# Reading a nanobody interface on MmpR5

The nanobody covers a patch of the HTH-type transcriptional regulator MmpR5, from Bacteroidota, where helices, strands and a loop meet. The helices and strands offer aromatic and aliphatic side chains among polar ones, while the loop is rich in positive charge. All structures and binding outcomes described here come from computation, not measurement.

Target sequence: MEAPVKKELIEALGMHFENLYKMPPLATRIYAMLILTGSEGQTFEELMEATEASKSSVSTSINLLLQTQKIEYFTKPGDRKRHFRKNVNYLKNRLVNYTQQANKELKLFELTCAFMKQNHQASYIKNEKLTTIYRDYLKAIKLLMETTINKLDEIN

Starting nanobody: QLQLVETGGGLVKPGGSLRLSCVVSGFTVSNLFLAWVRQAPGKELEWVSSIDGIKGNTYYEDSVKGRFTISTDNAKNTLYLQMSSLKPEDTAVYYCARESQVTEEIVYWGQGTQVTVSS

Co-folded model of the target and the binder:
């Protein structure tokens, strides 16, 4: 399979992250660049040069990415220059976030079912097969995500 | 509001020691990137040492390595610079400073404290 051109991949990832994370376009392209740079990371000045964006807009983007734990900073031995790279646990962090959302949805779904059983019993009984299928789906996807997180932890 | 107040300066003989203190108000030292910078008479501001208050990493300008030690005390919310083997070239006003989170630029500094090294 032919590897895509880096510039095109940055744009594709950037557009995806705009929708996924509801983040400004510059921040998502910086995130994409850092994902594709790997463990060596990049300095603030290298990111300014690569994006051709203003100091203030790059600074704002980096701070947003740090605050949301999508990236981290580090220094190299003998050098106080800060470098930025993707958070080493970024895939696990996505799954943890999705698991938390699934837990909340499952809890609220069960409360909704209890309310309907108490207050609209005929409707509850009519739809009981549907609610069982959906409850089972939520439980299954939660288990899959938890299992996957555990497998990722075993690599570390 | 961030406030940085330096103390501990004074007159000391070559080879002597001095500890500078910087009491930080308005922010917690363990959330900041902090530095000591100095300005000798007629010279530009010179970076001396930095500490990453979050991770604990420390950094030193080449001429002070092995002689100066930067540290923080989280309980007292205080930044220190322990200076030893002082030289006349270390004579300067020393400032406690806050660095930008994304660069090593100084974004705020205190009033300064005078250190004079002379026989």
């Amino acid at each position: 399979m032919e590897a895509p051109v880096k510039k095109e991949l940055i744009e594709a990832l950037g557009m995806h992250f705009e929708n996924l994370y509801k983040m400004p376009p510059l921040a998502t392209r910086i995130y994409a660049m850092l994902i594709l740079t790997g463990s060596e990371g990049q300095t603030f000045e290298e990111l300014m040069e690569a994006t051709e964006a203003s100091k203030s807009s790059v600074s704002t983007s980096i701070n947003l990415l740090l605050q949301t734990q999508k990236i981290e900073y580090f220094t190299k031995p003998g050098d106080r220059k800060r470098h930025f790279r993707k958070n080493v646990n970024y895939l696990k962090n996505r799954l943890v976030n999705y698991t938390q959302q699934a837990n909340k949805e499952l809890k609220l779904f069960e409360l909704t079912c209890a309310f309907m059983k108490q207050n609209h019993q005929a409707s509850y009984i009519k739809n009981e097969k549907l609610t069982t299928i959906y409850r089972d789906y939520l439980k299954a996807i939660k288990l899959l995500m938890e299992t996957t997180i555990n497998k990722l932890d075993e690599i570390n | 509001q961030l406030q940085l107040v330096e103390t501990g300066g004074g007159l000391v003989k070559p080879g002597g020691s001095l500890r500078l203190s910087c009491v930080v108000s308005g922010f917690t030292v363990s959330n900041l990137f902090l530095a000591w910078v100095r300005q000798a008479p007629g010279k530009e501001l010179e970076w001396v040492s930095s500490i990453d208050g979050i991770k604990g990493n420390t950094y030193y300008e080449d001429s002070v390595k092995g002689r100066f030690t930067i540290s923080t005390d989280n309980a007292k919310n205080t930044l220190y610079l322990q200076m030893s083997s002082l030289k006349p070239e270390d004579t300067a006003v020393y400032y406690c400073a806050r660095e930008s989170q994304v660069t090593e630029e100084i974004v705020y500094w205190g009033q300064g404290t005078q250190v004079t090294v002379s026989s």

Numbering runs sequentially along each chain, without an antibody scheme. Each round makes its swaps on the template, the best nanobody so far.

## Round 1: E to Q at position 104

Q: What follows from swapping E to Q at position 104, in CDR3?

A: The modelled interface improves, and this becomes the template. E104 forms a salt bridge with target K81 and a hydrogen bond to the backbone of target R82. Q104 gives up the bridge but bonds to the backbones of both R80 and R82. An amide can donate as well as accept hydrogen bonds, which may suit this loop. Elsewhere, binder Q101 gains contacts with target L66 and R82, while binder E99 and T103 lose their links to R82.

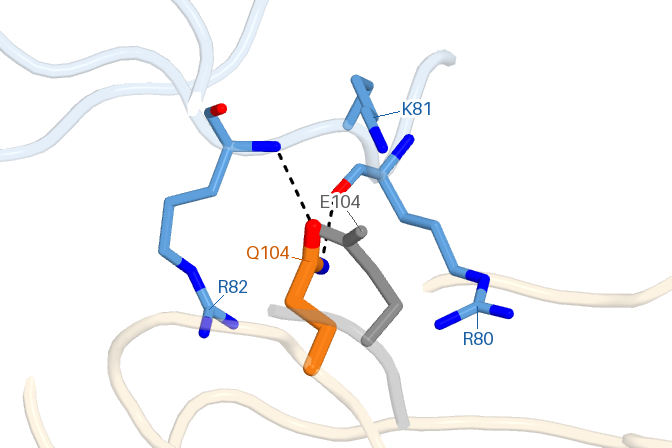
E to Q at position 104, with the old side chain gray, the new one orange, and target R80, K81 and R82 blue. Only one of the repeated predictions is pictured each time, with dashes for its possible hydrogen bonds; the text goes by what most predictions agree on, which may be fewer bonds.

## Round 2: K to N at position 55, T to I at position 103

Q: How does K to N at position 55, in CDR2, fare alongside T to I at position 103, in CDR3?

A: The modelled interface deteriorates sharply, so the template stays. Binder K55 had rested against target Y73 and bonded to its backbone, while T103 met target F44. The variant cannot be placed reliably, so its contacts are unknown, and neither swap can be singled out.

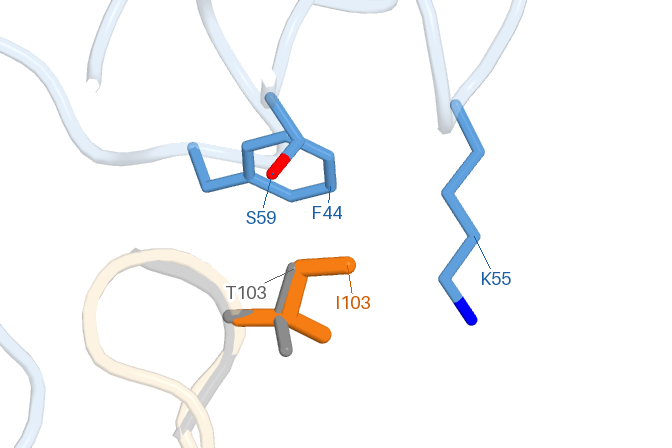
T to I at position 103, with target F44, K55 and S59.

## Round 3: E to W at position 99

Q: What does E to W at position 99, in CDR3, do?

A: It brings a large deterioration in the modelled interface and is dropped. E99 forms a salt bridge with target R80, which a bulky, neutral indole cannot reproduce. Lost charge or crowding could be responsible, but the prediction offers no dependable arrangement to examine.

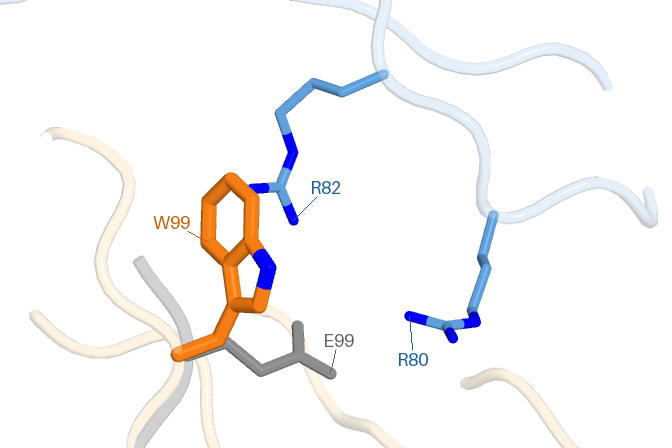
E to W at position 99, overlaid on the earlier design's pose, with target R80 and R82.

## Round 4: F to I at position 33, Q to L at position 101

Q: What happens with F to I at position 33, in CDR1, plus Q to L at position 101, in CDR3?

A: Together they improve the modelled interface, and both enter the template. F33 touches target Y73 and R82, whereas I33 touches only R82. Position 101 shifts its packing from target L66 to Y73 and keeps its backbone bond to R82. Leucine may thus take over the cover of Y73, though the credit cannot be divided. Binder E99 also regains its salt bridge with R82, while binder S100 loses its backbone bond there.

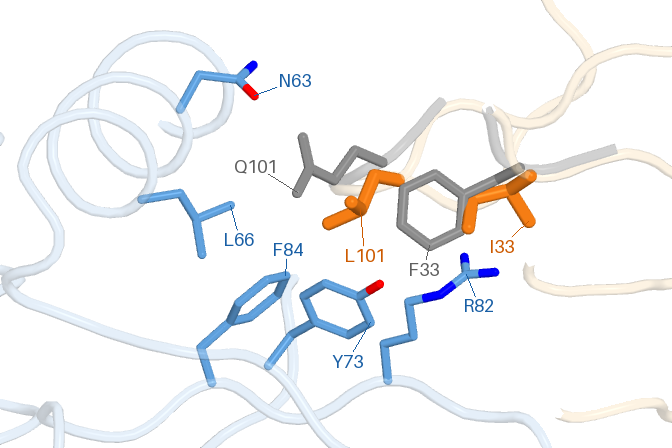
Q to L at position 101 and F to I at position 33, with target N63, L66, Y73, R82 and F84.

## Round 5: K to R at position 55, T to I at position 103

Q: What comes of pairing K to R at position 55 with T to I at position 103?

A: The modelled interface deteriorates, and neither swap is kept. R55 preserves lysine's contacts with target Y73, and I103 extends beyond target F44 to the target's own K55 and S59. A greasy side chain may sit poorly beside those polar residues, but the contacts do not reveal which swap is costly.

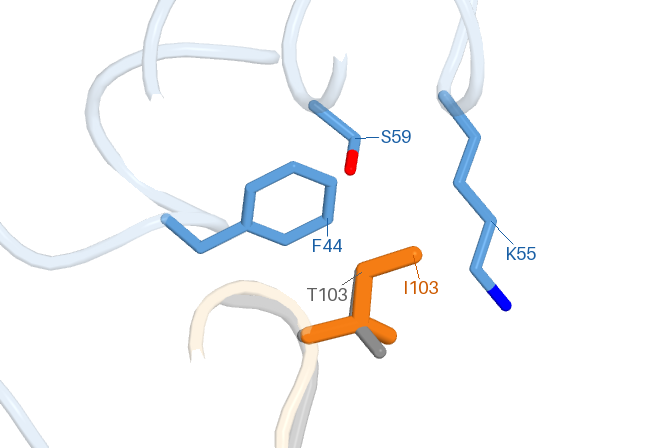
T to I at position 103, beside target F44, K55 and S59.

## Round 6: I to Q at position 33

Q: How does the design respond to I to Q at position 33?

A: Its modelled interface deteriorates, so I33 remains. Both side chains lie against target R82, leaving no changed contact to explain the result. Possibly a hydrophobic residue fits arginine's hydrocarbon stem better than an amide does.

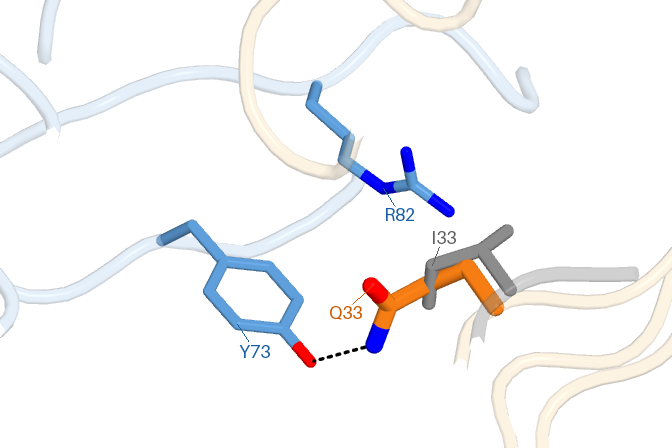
I to Q at position 33, with target Y73 and R82.

## Round 7: K to D at position 55

Q: What is the effect of reversing a charge, with K to D at position 55?

A: The swap makes the modelled interface deteriorate and is set aside. Binder K55 lies along target Y73 and bonds to its backbone, whereas D55 hardly reaches that residue. Aspartate is short and lacks lysine's hydrogen bond donor, which probably accounts for the loss.

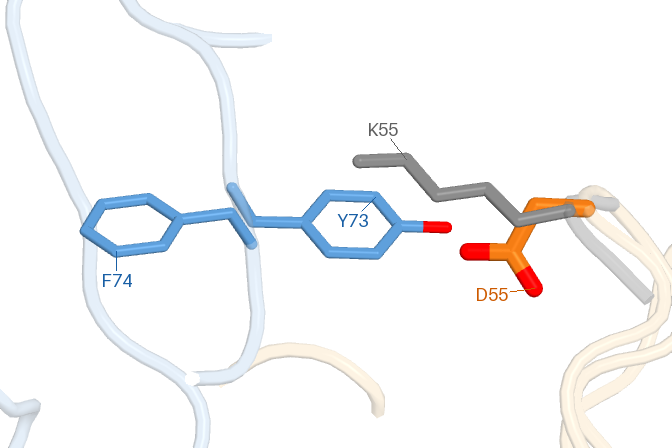
K to D at position 55, with target Y73 and F74.

## Round 8: L to F at position 101

Q: Where does L to F at position 101 lead?

A: To a steep deterioration of the modelled interface, so the template keeps L101. F101 retains the packing against target Y73 and the backbone bond to R82, and it also reaches target L66. These contacts do not account for the decline, although the rigid ring may fit awkwardly between helix and strand.

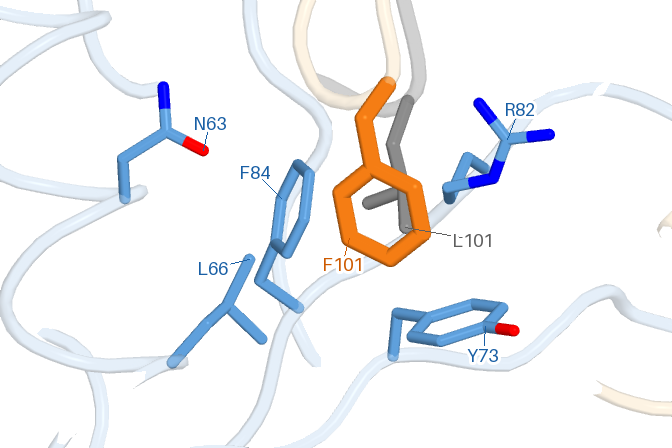
L to F at position 101, with target N63, L66, Y73, R82 and F84.

## Round 9: N to K at position 57

Q: What results from N to K at position 57, in CDR2?

A: The modelled interface holds about steady, and N57 stays. Asparagine only grazes target T75, while lysine forms a hydrogen bond to it, and binder S100 recovers its backbone bond to target R82. The new bonds may do little more than repay the cost of shedding water and ordering a flexible side chain.

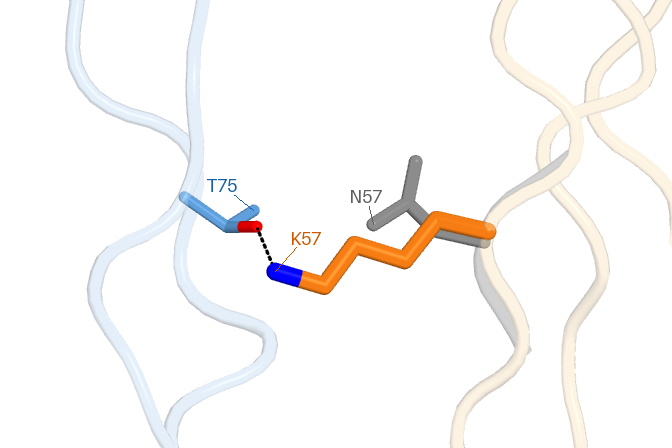
N to K at position 57, with target T75.

## Round 10: Q to P at position 104

Q: How does Q to P at position 104 turn out?

A: The modelled interface deteriorates greatly, and Q104 is retained. Glutamine bonds to the backbones of target R80 and R82, while proline merely rests against R80. Binder L101 also loses its hold on target Y73 and R82, and V102 leaves target S59, although binder S100 and T103 gain backbone bonds to R82. Proline donates no hydrogen bond, and its ring probably reshapes CDR3.

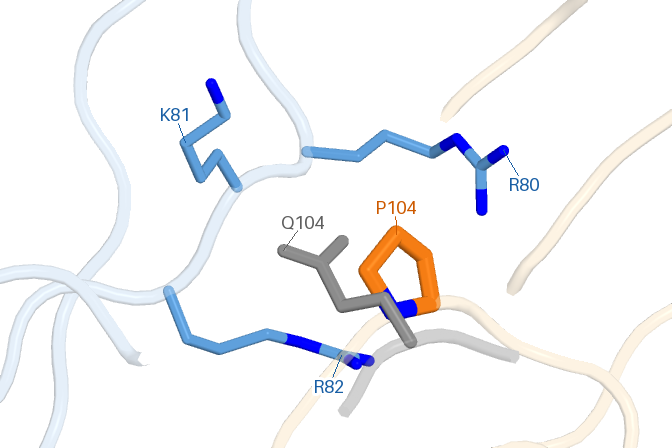
Q to P at position 104, with target R80, K81 and R82.

## Round 11: V to F at position 102

Q: What does V to F at position 102, in CDR3, bring?

A: A severe deterioration of the modelled interface, leaving the template unchanged. V102 nestles among target F44, S59, I62 and F84. F102 keeps these neighbours and adds N63, but binder Q104 loses its bonds to the backbones of target R80 and R82. The larger ring seems to displace CDR3, and new contacts from binder S100 and L101 to R82 do not compensate.

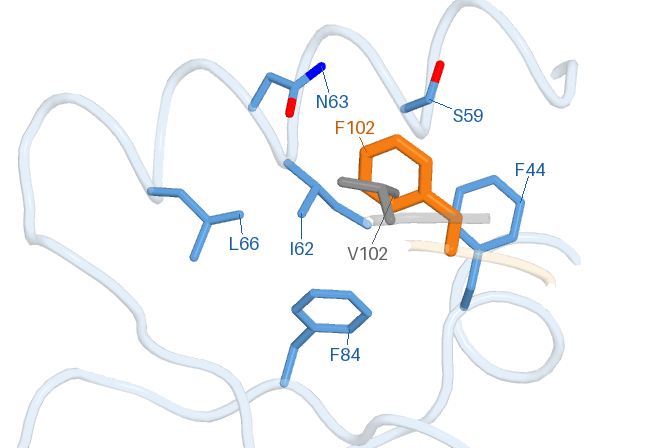
V to F at position 102, with target F44, S59, I62, N63, L66 and F84.

## Round 12: K to Y at position 55, E to W at position 105

Q: What happens when K to Y at position 55 accompanies E to W at position 105, in CDR3?

A: With this pair the modelled interface deteriorates badly, and both are discarded. Y55 still leans on target Y73 but lacks lysine's bond to its backbone. E105 forms a salt bridge with target K55, a residue that W105 scarcely brushes. Each swap removes a polar link, so either or both could be responsible.

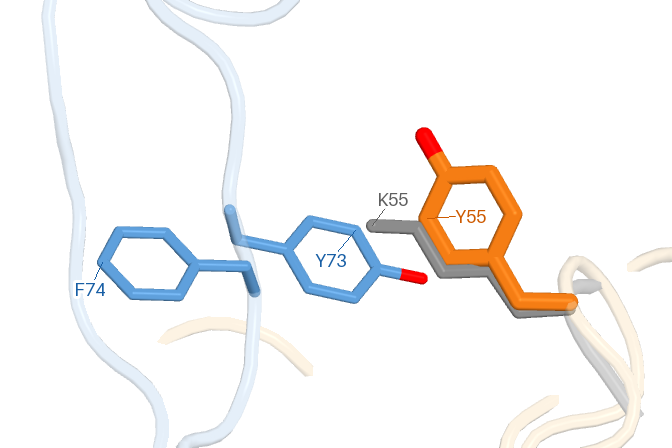
K to Y at position 55, with target Y73 and F74.

## Round 13: V to Y at position 102

Q: How does V to Y at position 102 compare with the template?

A: The modelled interface deteriorates by a wide margin, so V102 stays. Tyrosine gains a hydrogen bond to target N63 but loses valine's contact with target F84. As with phenylalanine, binder Q104 loses its bonds to the target backbone, which suggests that bulk here disturbs the neighbouring anchor.

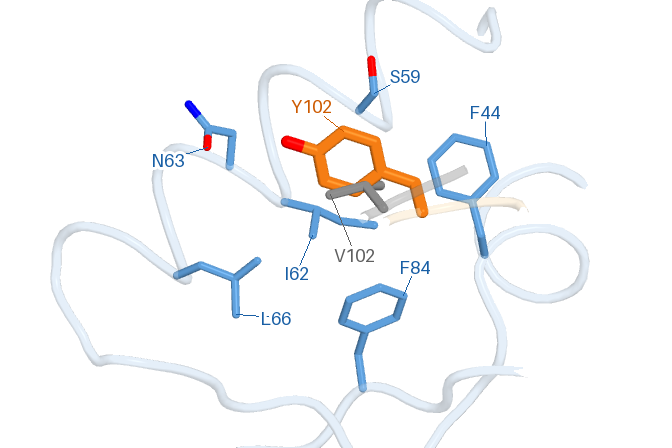
V to Y at position 102, with target F44, S59, I62, N63, L66 and F84.

## Round 14: Y to H at position 59, Q to D at position 104

Q: What follows Y to H at position 59, in CDR2, combined with Q to D at position 104?

A: The modelled interface deteriorates heavily, and neither is carried forward. H59 still touches target T75 and R80 but lacks tyrosine's hydrogen bond to T75. D104 trades glutamine's bonds to the target backbone for a salt bridge with R82. This fits the idea that backbone bonding matters more than charge at 104, though the swaps are not tested separately.

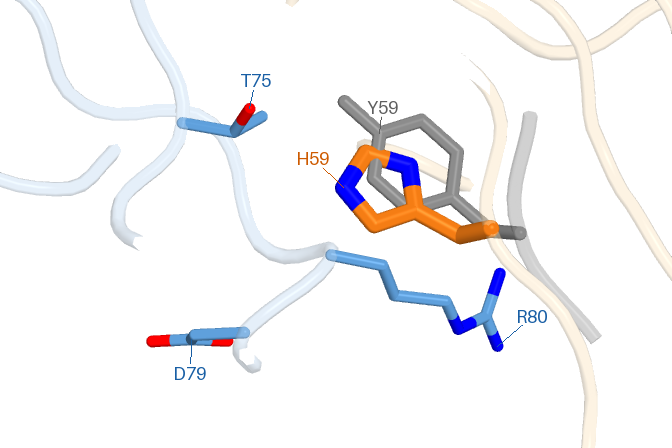
Y to H at position 59, with target T75, D79 and R80.

## Round 15: S to D at position 100

Q: What is the outcome of S to D at position 100, in CDR3?

A: The modelled interface improves, and D100 joins the template. Serine only skims target R82, and aspartate only skims target S59 and R82, so direct contacts do not explain the gain. Longer-range attraction to this basic surface, or a steadier CDR3 shape, might contribute.

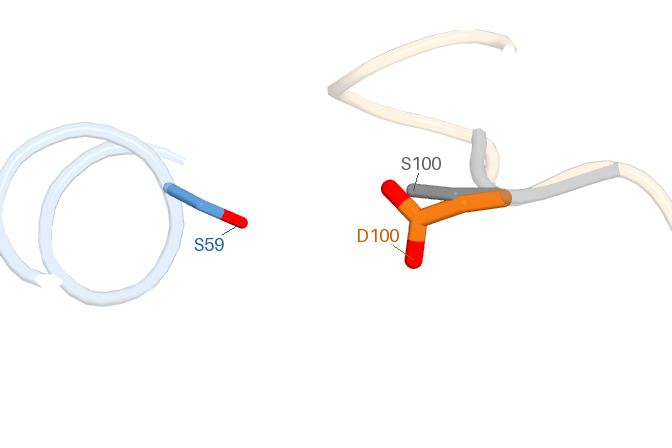
S to D at position 100, with target S59.

## Round 16: I to L at position 54

Q: How does I to L at position 54, in CDR2, play out?

A: The modelled interface is essentially unchanged, and the template keeps I54. Either side chain makes only glancing contact with target Y73, so exchanging these similar residues probably alters little that the target encounters.

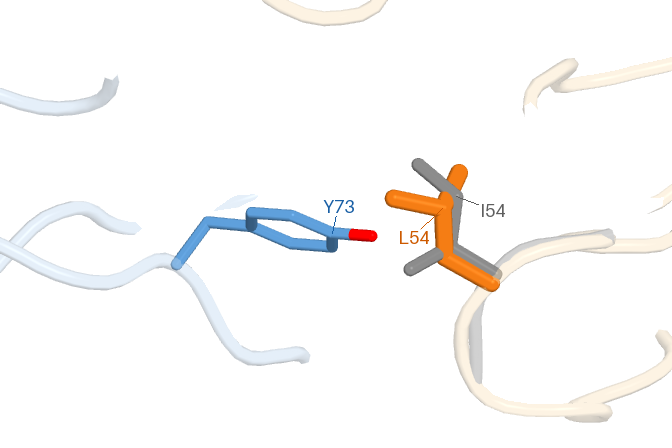
I to L at position 54, with target Y73.

## The resulting design

The best design overall is the template from round 15. It carries F to I at position 33, S to D at position 100, Q to L at position 101 and E to Q at position 104. Its modelled interface is greatly improved over the start and is predicted with confidence.

Final nanobody: QLQLVETGGGLVKPGGSLRLSCVVSGFTVSNLILAWVRQAPGKELEWVSSIDGIKGNTYYEDSVKGRFTISTDNAKNTLYLQMSSLKPEDTAVYYCAREDLVTQEIVYWGQGTQVTVSS

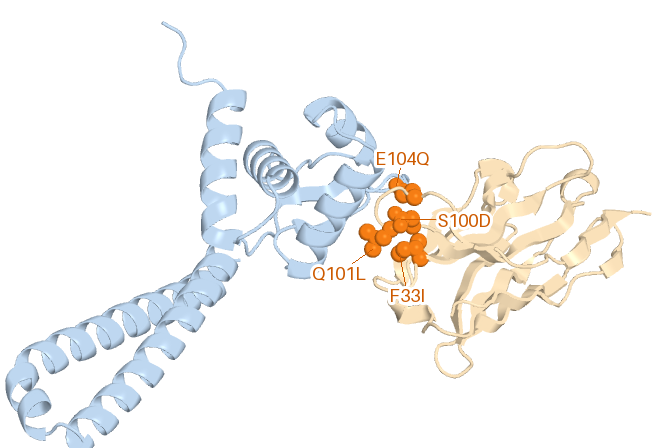
The whole final complex, with the target pale blue, the binder pale orange and the side chains that differ from the start as orange spheres.

## What MmpR5 wants from a binder

The predictions favor a CDR3 that combines compact hydrophobic packing with bonds to the target's basic loop. Binder V102 sits among target F44, S59, I62 and F84, with T103 also against F44, while L101 covers target Y73. At 104, the favored side chain is a neutral amide that bonds to the backbones of target R80 and R82. Acidic residues flank this core: E99 pairs with target R82, E105 pairs with target K55, and D100 is favored despite little direct contact.

Outside CDR3, the favored design keeps hydrophobic I33 against target R82 and framework W47 against target R80. Binder D52 and K55 form hydrogen bonds with target Y73, and binder Y59 does so with target T75. W47 and D52 are never swapped, so their value is inferred from contacts alone.

The predictions disfavor aromatic rings at binder positions 101 and 102, tryptophan at 99, proline at 104, glutamine at 33 and aspartate at 55. The other replacements at 55, along with H59, I103, D104 and W105, fare poorly in pairs, so their individual effects remain uncertain. On this surface, extra contacts alone do not promise better predicted binding, especially when they come at the expense of Q104's bonds to the target backbone.